# Mutating a helical minibinder against a bacterial thioredoxin-type protein

The starting design is an 82-residue, four-helix minibinder that sits against a bacterial thiol-disulfide isomerase, or thioredoxin, mainly through helices 1 and 2. Every structure here is predicted, and every binding outcome is inferred from those models without measurement.

Target sequence: MKKITLILVSFLFFACKAQEKTAFSKEVLAAPMVSLSGDDLTFQQLIDNQQGKITVIEVWASWCSDCIKGLPKLKKLQEKHPNANYVFISLDKNQTDWKKGINRFSIKGDHYYVEGGWKSIFAKNIDLDWIPRYIVIDETGKVLIYRAIEADDSRITNVLEN

Starting design: SIKEDFDFLREVARQIGRKYKKQEVMSQVEIIADEEEKKESLEGFMEELEKFLEEQKEEYEEEFLKKTYEVFKEAYEEILAQ

Computed backbone of the complex, before any changes:
């Protein structure tokens, strides 16, 4: 990686890190979603349905190999902290692939779909550049962790243990 | 080593995916890298990459696909120069 890294650094490695946030914008809260039963709702309504528990949100897709490789860590988190809510928001290109992915990988939790994937109102307004992406909200819907990449991130486990 | 070379190519794919918000197509490039690593073939990777990117012209902008190939060609040439 020595000399190759130097040539590509100016080209690839100057990615801007997203600032940590403690609240979602109005645009994000108004973002349309579809539940597994086919009901239309907003992200705000999704959050309101989670009140009373800490909620771990994963943004994923069935085509996402990193998401699938990360499932063992997520399942361990769910086993250790069964009293939290687990919400999955899919960027799949269509609902057929989304539903097949849930079944194929046996992903337990509350599942939602956003139309338009990366171009959805939701995805465009959460500073998203890669999935899986974890967001943790408290019992009232306030953001505790804006950006995590792995289910075993110590910030996630610390919040769930306290 | 062959592993290090393919780890670098996968990282190039990930950085392109992050920069252009095209993780889905770049994840398929990582799969190509996984398969060509089994064959220990850097040249095979470049051949399959070019073929794959040509197949993507219906879904992705030609400028993005050409830029992607150019970045990988440069990375490949740097590996060979070592």
């Amino acid at each position: 990686m020595k000399k190759i890294t130097l040539i590509l650094v100016s080209f690839l490695f100057f990615a801007c890190k997203a600032q940590e946030k403690t609240a979602f914008s109005k645009e994000v809260l108004a973002a349309p979603m579809v539940s597994l039963s086919g009901d239309d709702l907003t992200f705000q309504q999704l959050i309101d349905n989670q009140q009373g528990k800490i909620t771990v949100i994963e943004v994923w897709a069935s085509w996402c190999s990193d998401c699938i490789k990360g499932l063992p860590k997520l399942k361990k988190l769910q086993e250790k902290h069964p009293n939290a809510n687990y919400v999955f928001i899919s960027l799949d290109k269509n609902q057929t692939d989304w539903k097949k992915g849930i079944n194929r990988f046996s992903i337990k939790g509350d599942h939602y779909y956003v139309e338009g994937g990366w171009k959805s109102i939701f995805a465009k307004n959460i500073d998203l550049d890669w999935i899986p992406r974890y967001i943790v909200i408290d019992e009232t819907g306030k953001v505790l962790i804006y950006r995590a990449i792995e289910a075993d991130d110590s910030r996630i486990t610390n919040v769930l243990e306290n | 080593s062959i592993k290090e070379d393919f780890d670098f190519l996968r990282e190039v794919a990930r950085q392109i995916g992050r920069k252009y918000k095209k993780q889905e197509v770049m994840s398929q490039v990582e799969i190509i890298a996984d398969e060509e690593e089994k064959k220990e073939s850097l040249e095979g990777f470049m051949e399959e990459l070019e073929k794959f990117l040509e197949e993507q012209k219906e879904e992705y902008e030609e400028e993005f696909l050409k830029k992607t190939y150019e970045v990988f060609k440069e990375a490949y040439e740097e590996i060979l120069a070592q």

On binder helix 1, R14 forms a salt bridge with target D66, and both R14 and R18 lean on target W130. Binder F8 meets the target's hydrophobic N-terminal stretch. On helix 2, Q23 nestles among target W63, W118, W130 and I131, hydrogen-bonding to the I131 backbone. Binder E24 and E59 pair with target K93.

## E4M+Q15I+S27D

E4M+Q15I+S27D is predicted to be beneficial and becomes the best design so far. On helix 2, S27 has no steady partner, whereas D27 hydrogen-bonds to the side chain and backbone of target S65. On helix 1, position 4 still only grazes target M1, and Q15I gives up contact with target L12. Binder E24 trades its salt bridge for a hydrogen bond to target W118. D27 is a plausible contributor, but the mutations are not tested separately.

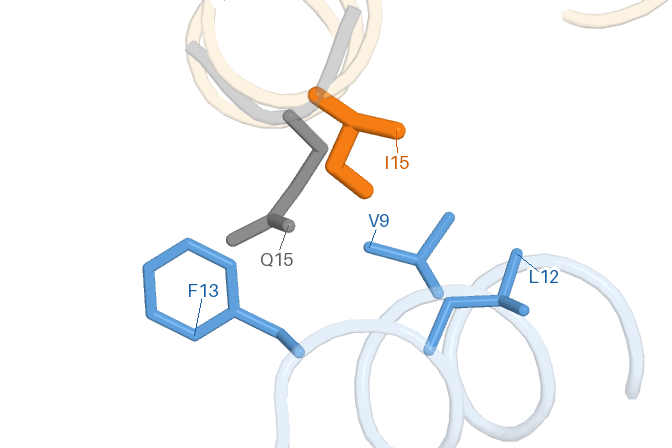
Q15I, with the old side chain gray, the new one orange, and target V9, L12 and F13 blue. Each close-up shows one of several predicted models, with close polar atoms joined by dashes; some don't hold up in repeat predictions, and the text doesn't count them.

## D5A+E24P+E78R

The calculation strongly disfavors D5A+E24P+E78R and finds no reliable binding mode. Beforehand, binder E24 touches target W63 and W118, E78 rests on target K3, and D5 has no steady partner. Proline may disrupt helix 2, though any of the mutations could contribute.

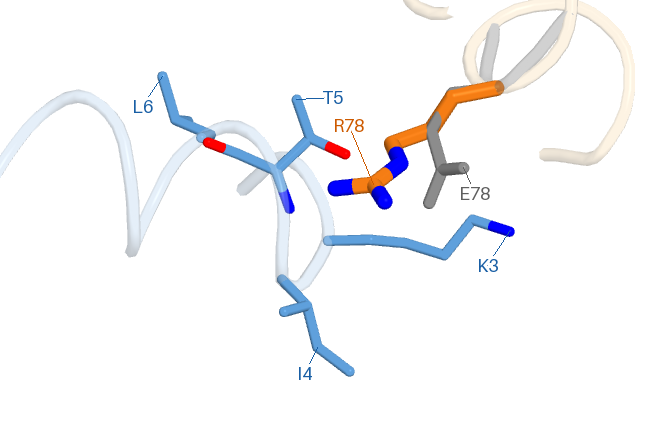
E78R overlaid on the earlier pose, near target K3, I4, T5 and L6.

## S41D

S41D is favored by the calculation and is carried forward. Neither serine nor aspartate at this binder loop position makes lasting contact with the target, so the contacts do not explain the gain.

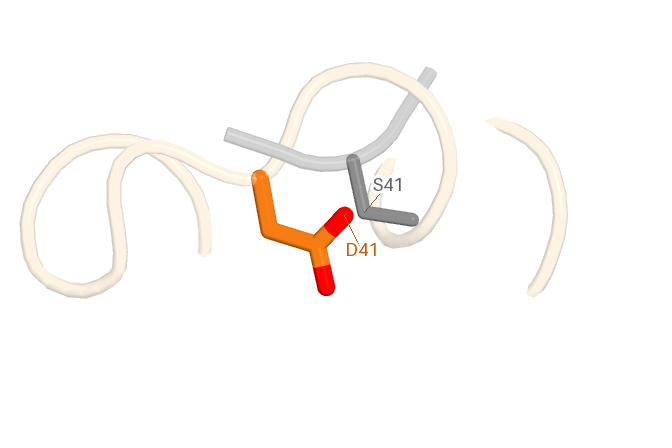
S41D, with no target residue close enough to draw.

## D27E

D27E is predicted to be deleterious relative to the best design so far, so aspartate stays. The longer glutamate hydrogen-bonds to the backbone of target S65 and D66, but loses the bond to the S65 side chain and brings its negative charge near D66. Aspartate's shorter reach probably serves the serine with less repulsion.

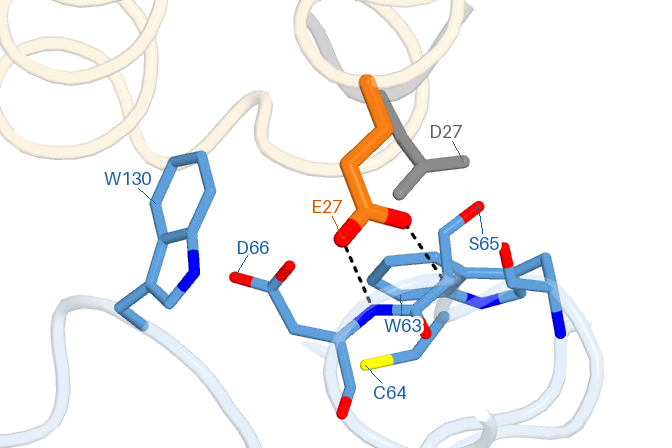
D27E beside target C64, S65 and D66.

## Q23I+D27L+V71I

Q23I+D27L+V71I is strongly disfavored, and the binder can no longer be placed with confidence. Hydrocarbon side chains cannot reproduce the hydrogen bonds from binder Q23 to target I131 or from D27 to target S65, which may explain the result. Binder V71, on helix 4, has no steady contact to lose.

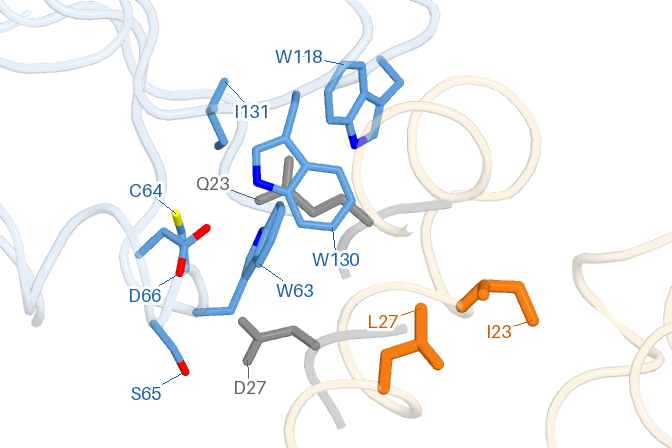
Q23I and D27L overlaid on the earlier pose, near target W63, S65, W130 and I131.

## R14P

R14P is predicted to be highly deleterious, with no dependable complex. It removes the arginine that pairs with target D66 and lies against W130. Proline also lacks a backbone NH, so it may distort binder helix 1.

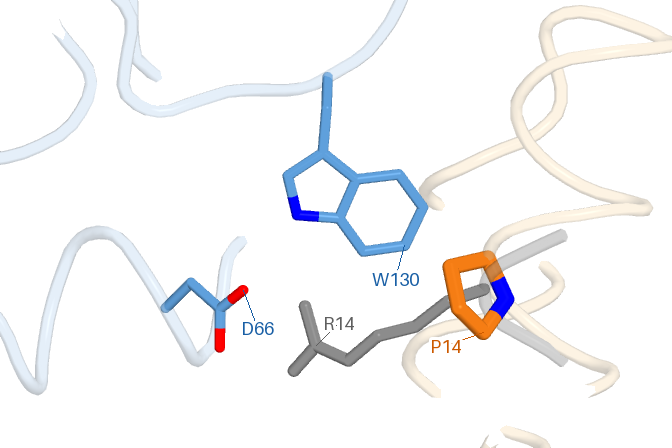
R14P overlaid on the earlier pose, with target D66 and W130.

## R14Q

The calculation strongly disfavors R14Q. Glutamine suits a helix and still touches target W130, but the salt bridge to target D66 is gone. This is more informative than the proline result, because it suggests that the positive charge itself matters.

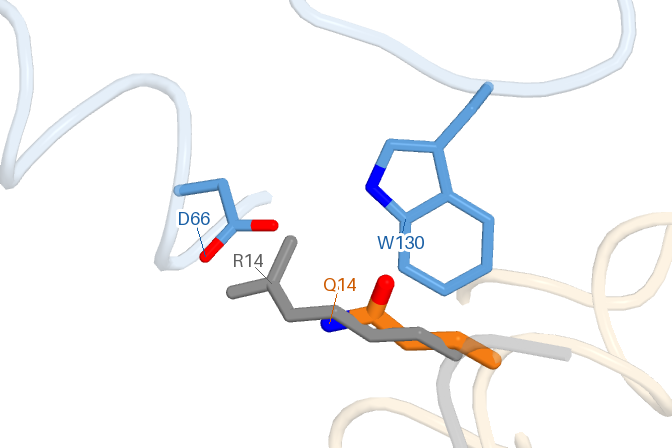
R14Q beside target D66 and W130.

## R18N+K21F+E24W

R18N+K21F+E24W is heavily disfavored, leaving the binder's placement uncertain. In the best design so far, R18 forms a salt bridge with target D129, while loop residue K21 and helix residue E24 contact target W118. Losing the charge pair or crowding W118 with large rings could each be responsible.

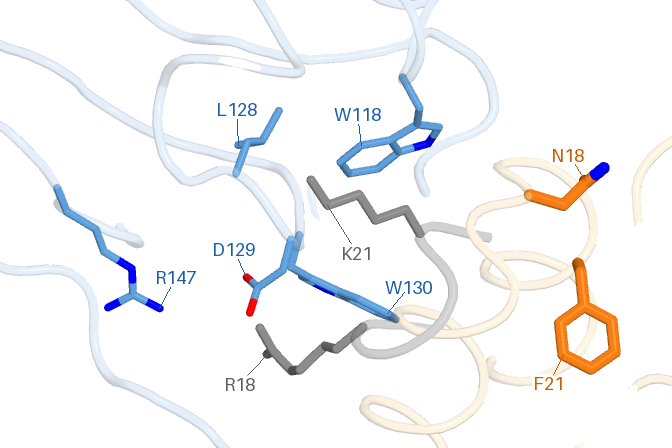
R18N and K21F overlaid on the earlier pose, near target W118, D129, W130 and R147.

## R14Q+I31N+E78F

For R14Q+I31N+E78F, the predicted effect is strongly deleterious. The bridge to target D66 disappears again, binder position 31 stops brushing target S65, and position 78 leaves target I4. Binder F8 also loses target L8. Since R14Q alone carries a large penalty, this says little about its companions.

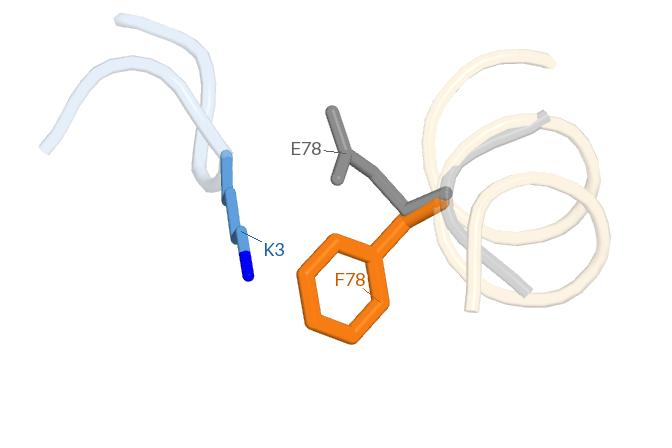
E78F near target K3, with the old binder overlaid on the new pose.

## R18L+E24V+E78D

R18L+E24V+E78D is strongly disfavored by the calculation and yields no trustworthy pose. Leucine cannot pair with target D129, valine cannot hydrogen-bond to target W118, and aspartate has less reach toward target I4. Binder R18 and E24 again change together, so their effects remain entangled.

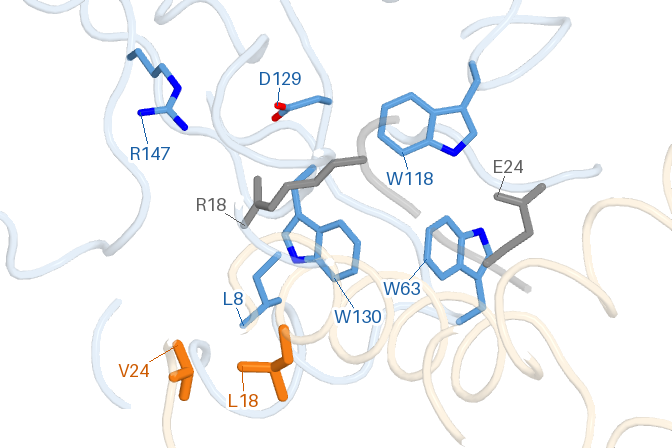
R18L and E24V overlaid on the earlier pose, near target W63, W118, D129 and W130.

## D27I+E30D+V71M

D27I+E30D+V71M is predicted to be highly deleterious, and no convincing complex forms. Beforehand, binder E30 only skims target W130 and V71 has no regular partner. Losing the D27 hydrogen bonds to target S65 therefore seems the likeliest cause, though it is not isolated.

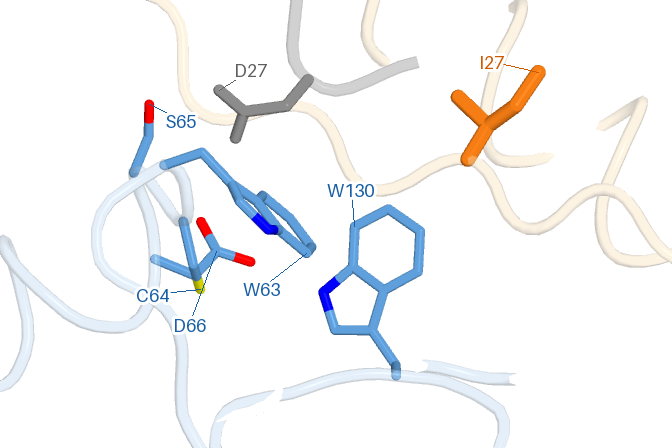
D27I overlaid on the earlier pose, near target C64, S65 and D66.

## F8R+E30L+K38R

The calculation heavily disfavors F8R+E30L+K38R. The pose shifts, and none of the new side chains holds a steady contact. Binder position 8 loses target I4 and L8, while binder I15 and K19 come away from target F11. A charged arginine plausibly suits this greasy stretch less well than phenylalanine does.

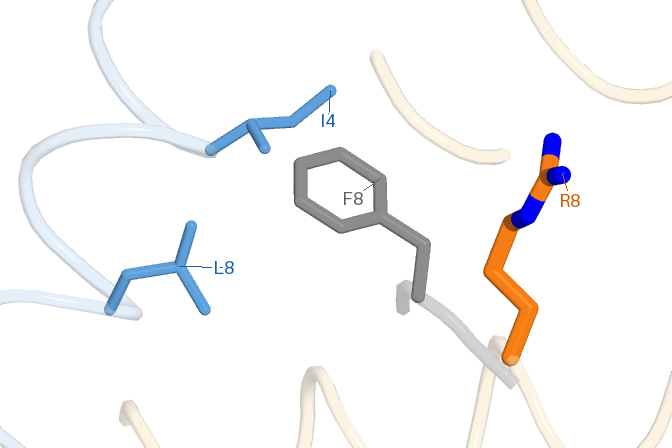
F8R beside target I4 and L8.

## E59V

E59V is predicted to be strongly deleterious. On binder helix 3, glutamate forms a salt bridge with target K93, whereas valine finds no partner. Binder E78 also loses target I4. The missing charge pair may be the cause, along with valine's weaker helix preference.

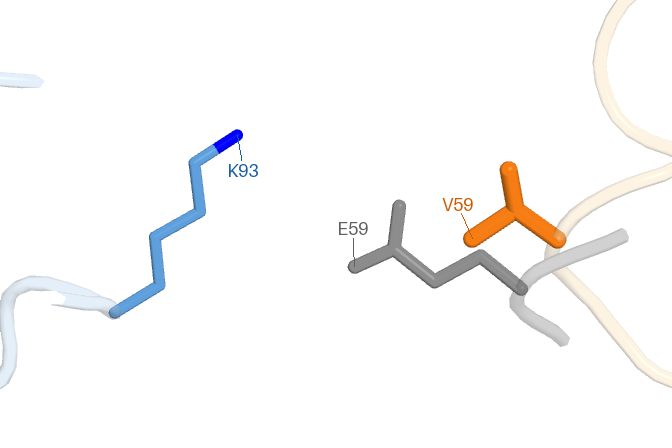
E59V beside target K93.

## F8L+R14W+E24M

F8L+R14W+E24M is strongly disfavored, with no reliable placement. It removes the ring that meets target I4 and L8, the charge that pairs with target D66, and the carboxylate that bonds to target W118. The result fits the other R14 replacements, although the blame cannot be apportioned.

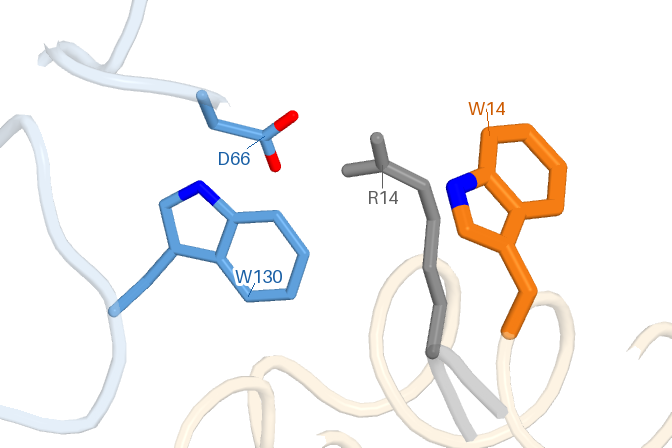
R14W with target D66 and W130.

## E30L

E30L alone is predicted to be beneficial and joins the best design so far. Where glutamate only skims target W130, leucine settles against it, probably because a nonpolar side chain suits the indole ring. Along helix 2, M26 gains contact with target W130, D27 with target C64, and D34 forms a salt bridge with target K69. The E24 bond to target W118 and the E78 contact with target I4 are lost.

The earlier penalty for F8R+E30L+K38R thus probably arises from the accompanying mutations or the combination.

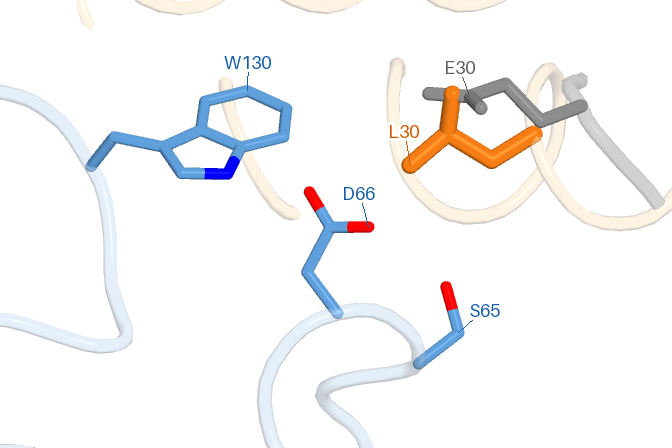
E30L near target S65, D66 and W130.

## I31N

I31N is predicted to be roughly neutral and is not kept. On helix 2, asparagine adds a hydrogen bond to target S65 where isoleucine has no steady contact. The bond may merely repay the cost of shedding water from the amide.

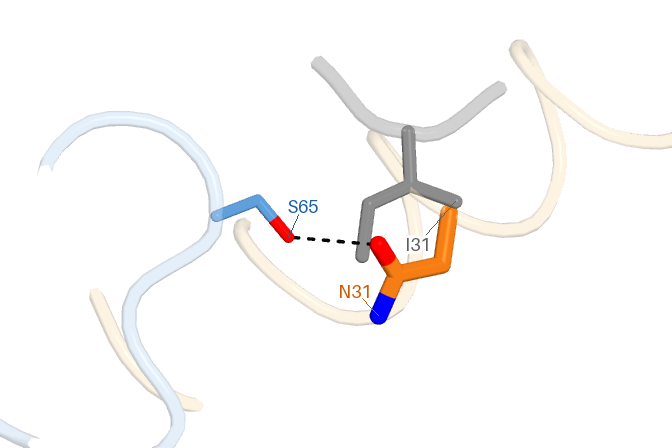
I31N beside target S65.

## The final design and what the target wants

The overall best is E4M+Q15I+S27D+E30L+S41D, which is strongly favored over the start and has a confidently predicted interface.

Final design: SIKMDFDFLREVARIIGRKYKKQEVMDQVLIIADEEEKKEDLEGFMEELEKFLEEQKEEYEEEFLKKTYEVFKEAYEEILAQ

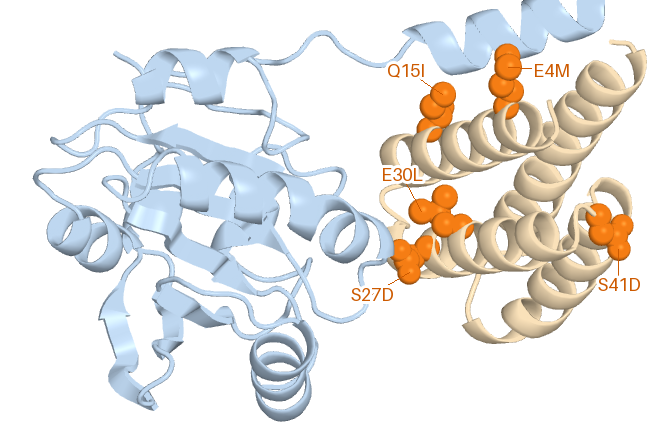
The final complex, with the target pale blue, the binder pale orange and side chains that differ from the start as orange spheres.

The predictions favor a binder that surrounds target W130 using R14, R18, Q23, M26 and L30, while meeting the polar groups nearby. Single mutations give the clearest support to a positive charge at binder position 14 for target D66, a short aspartate at 27 for target S65, and a hydrophobic leucine at 30. They also favor binder D41, for unclear reasons, and E59, although its salt bridge is absent from the final interface.

Combined mutations argue less directly for keeping binder F8 against the target's hydrophobic N-terminal helix, R18 beside target D129, Q23 bonded to the target I131 backbone, and E24 against target W63. The predictions favor avoiding proline in the interface helices, uncharged residues at binder position 14, and longer or purely hydrophobic side chains at 27.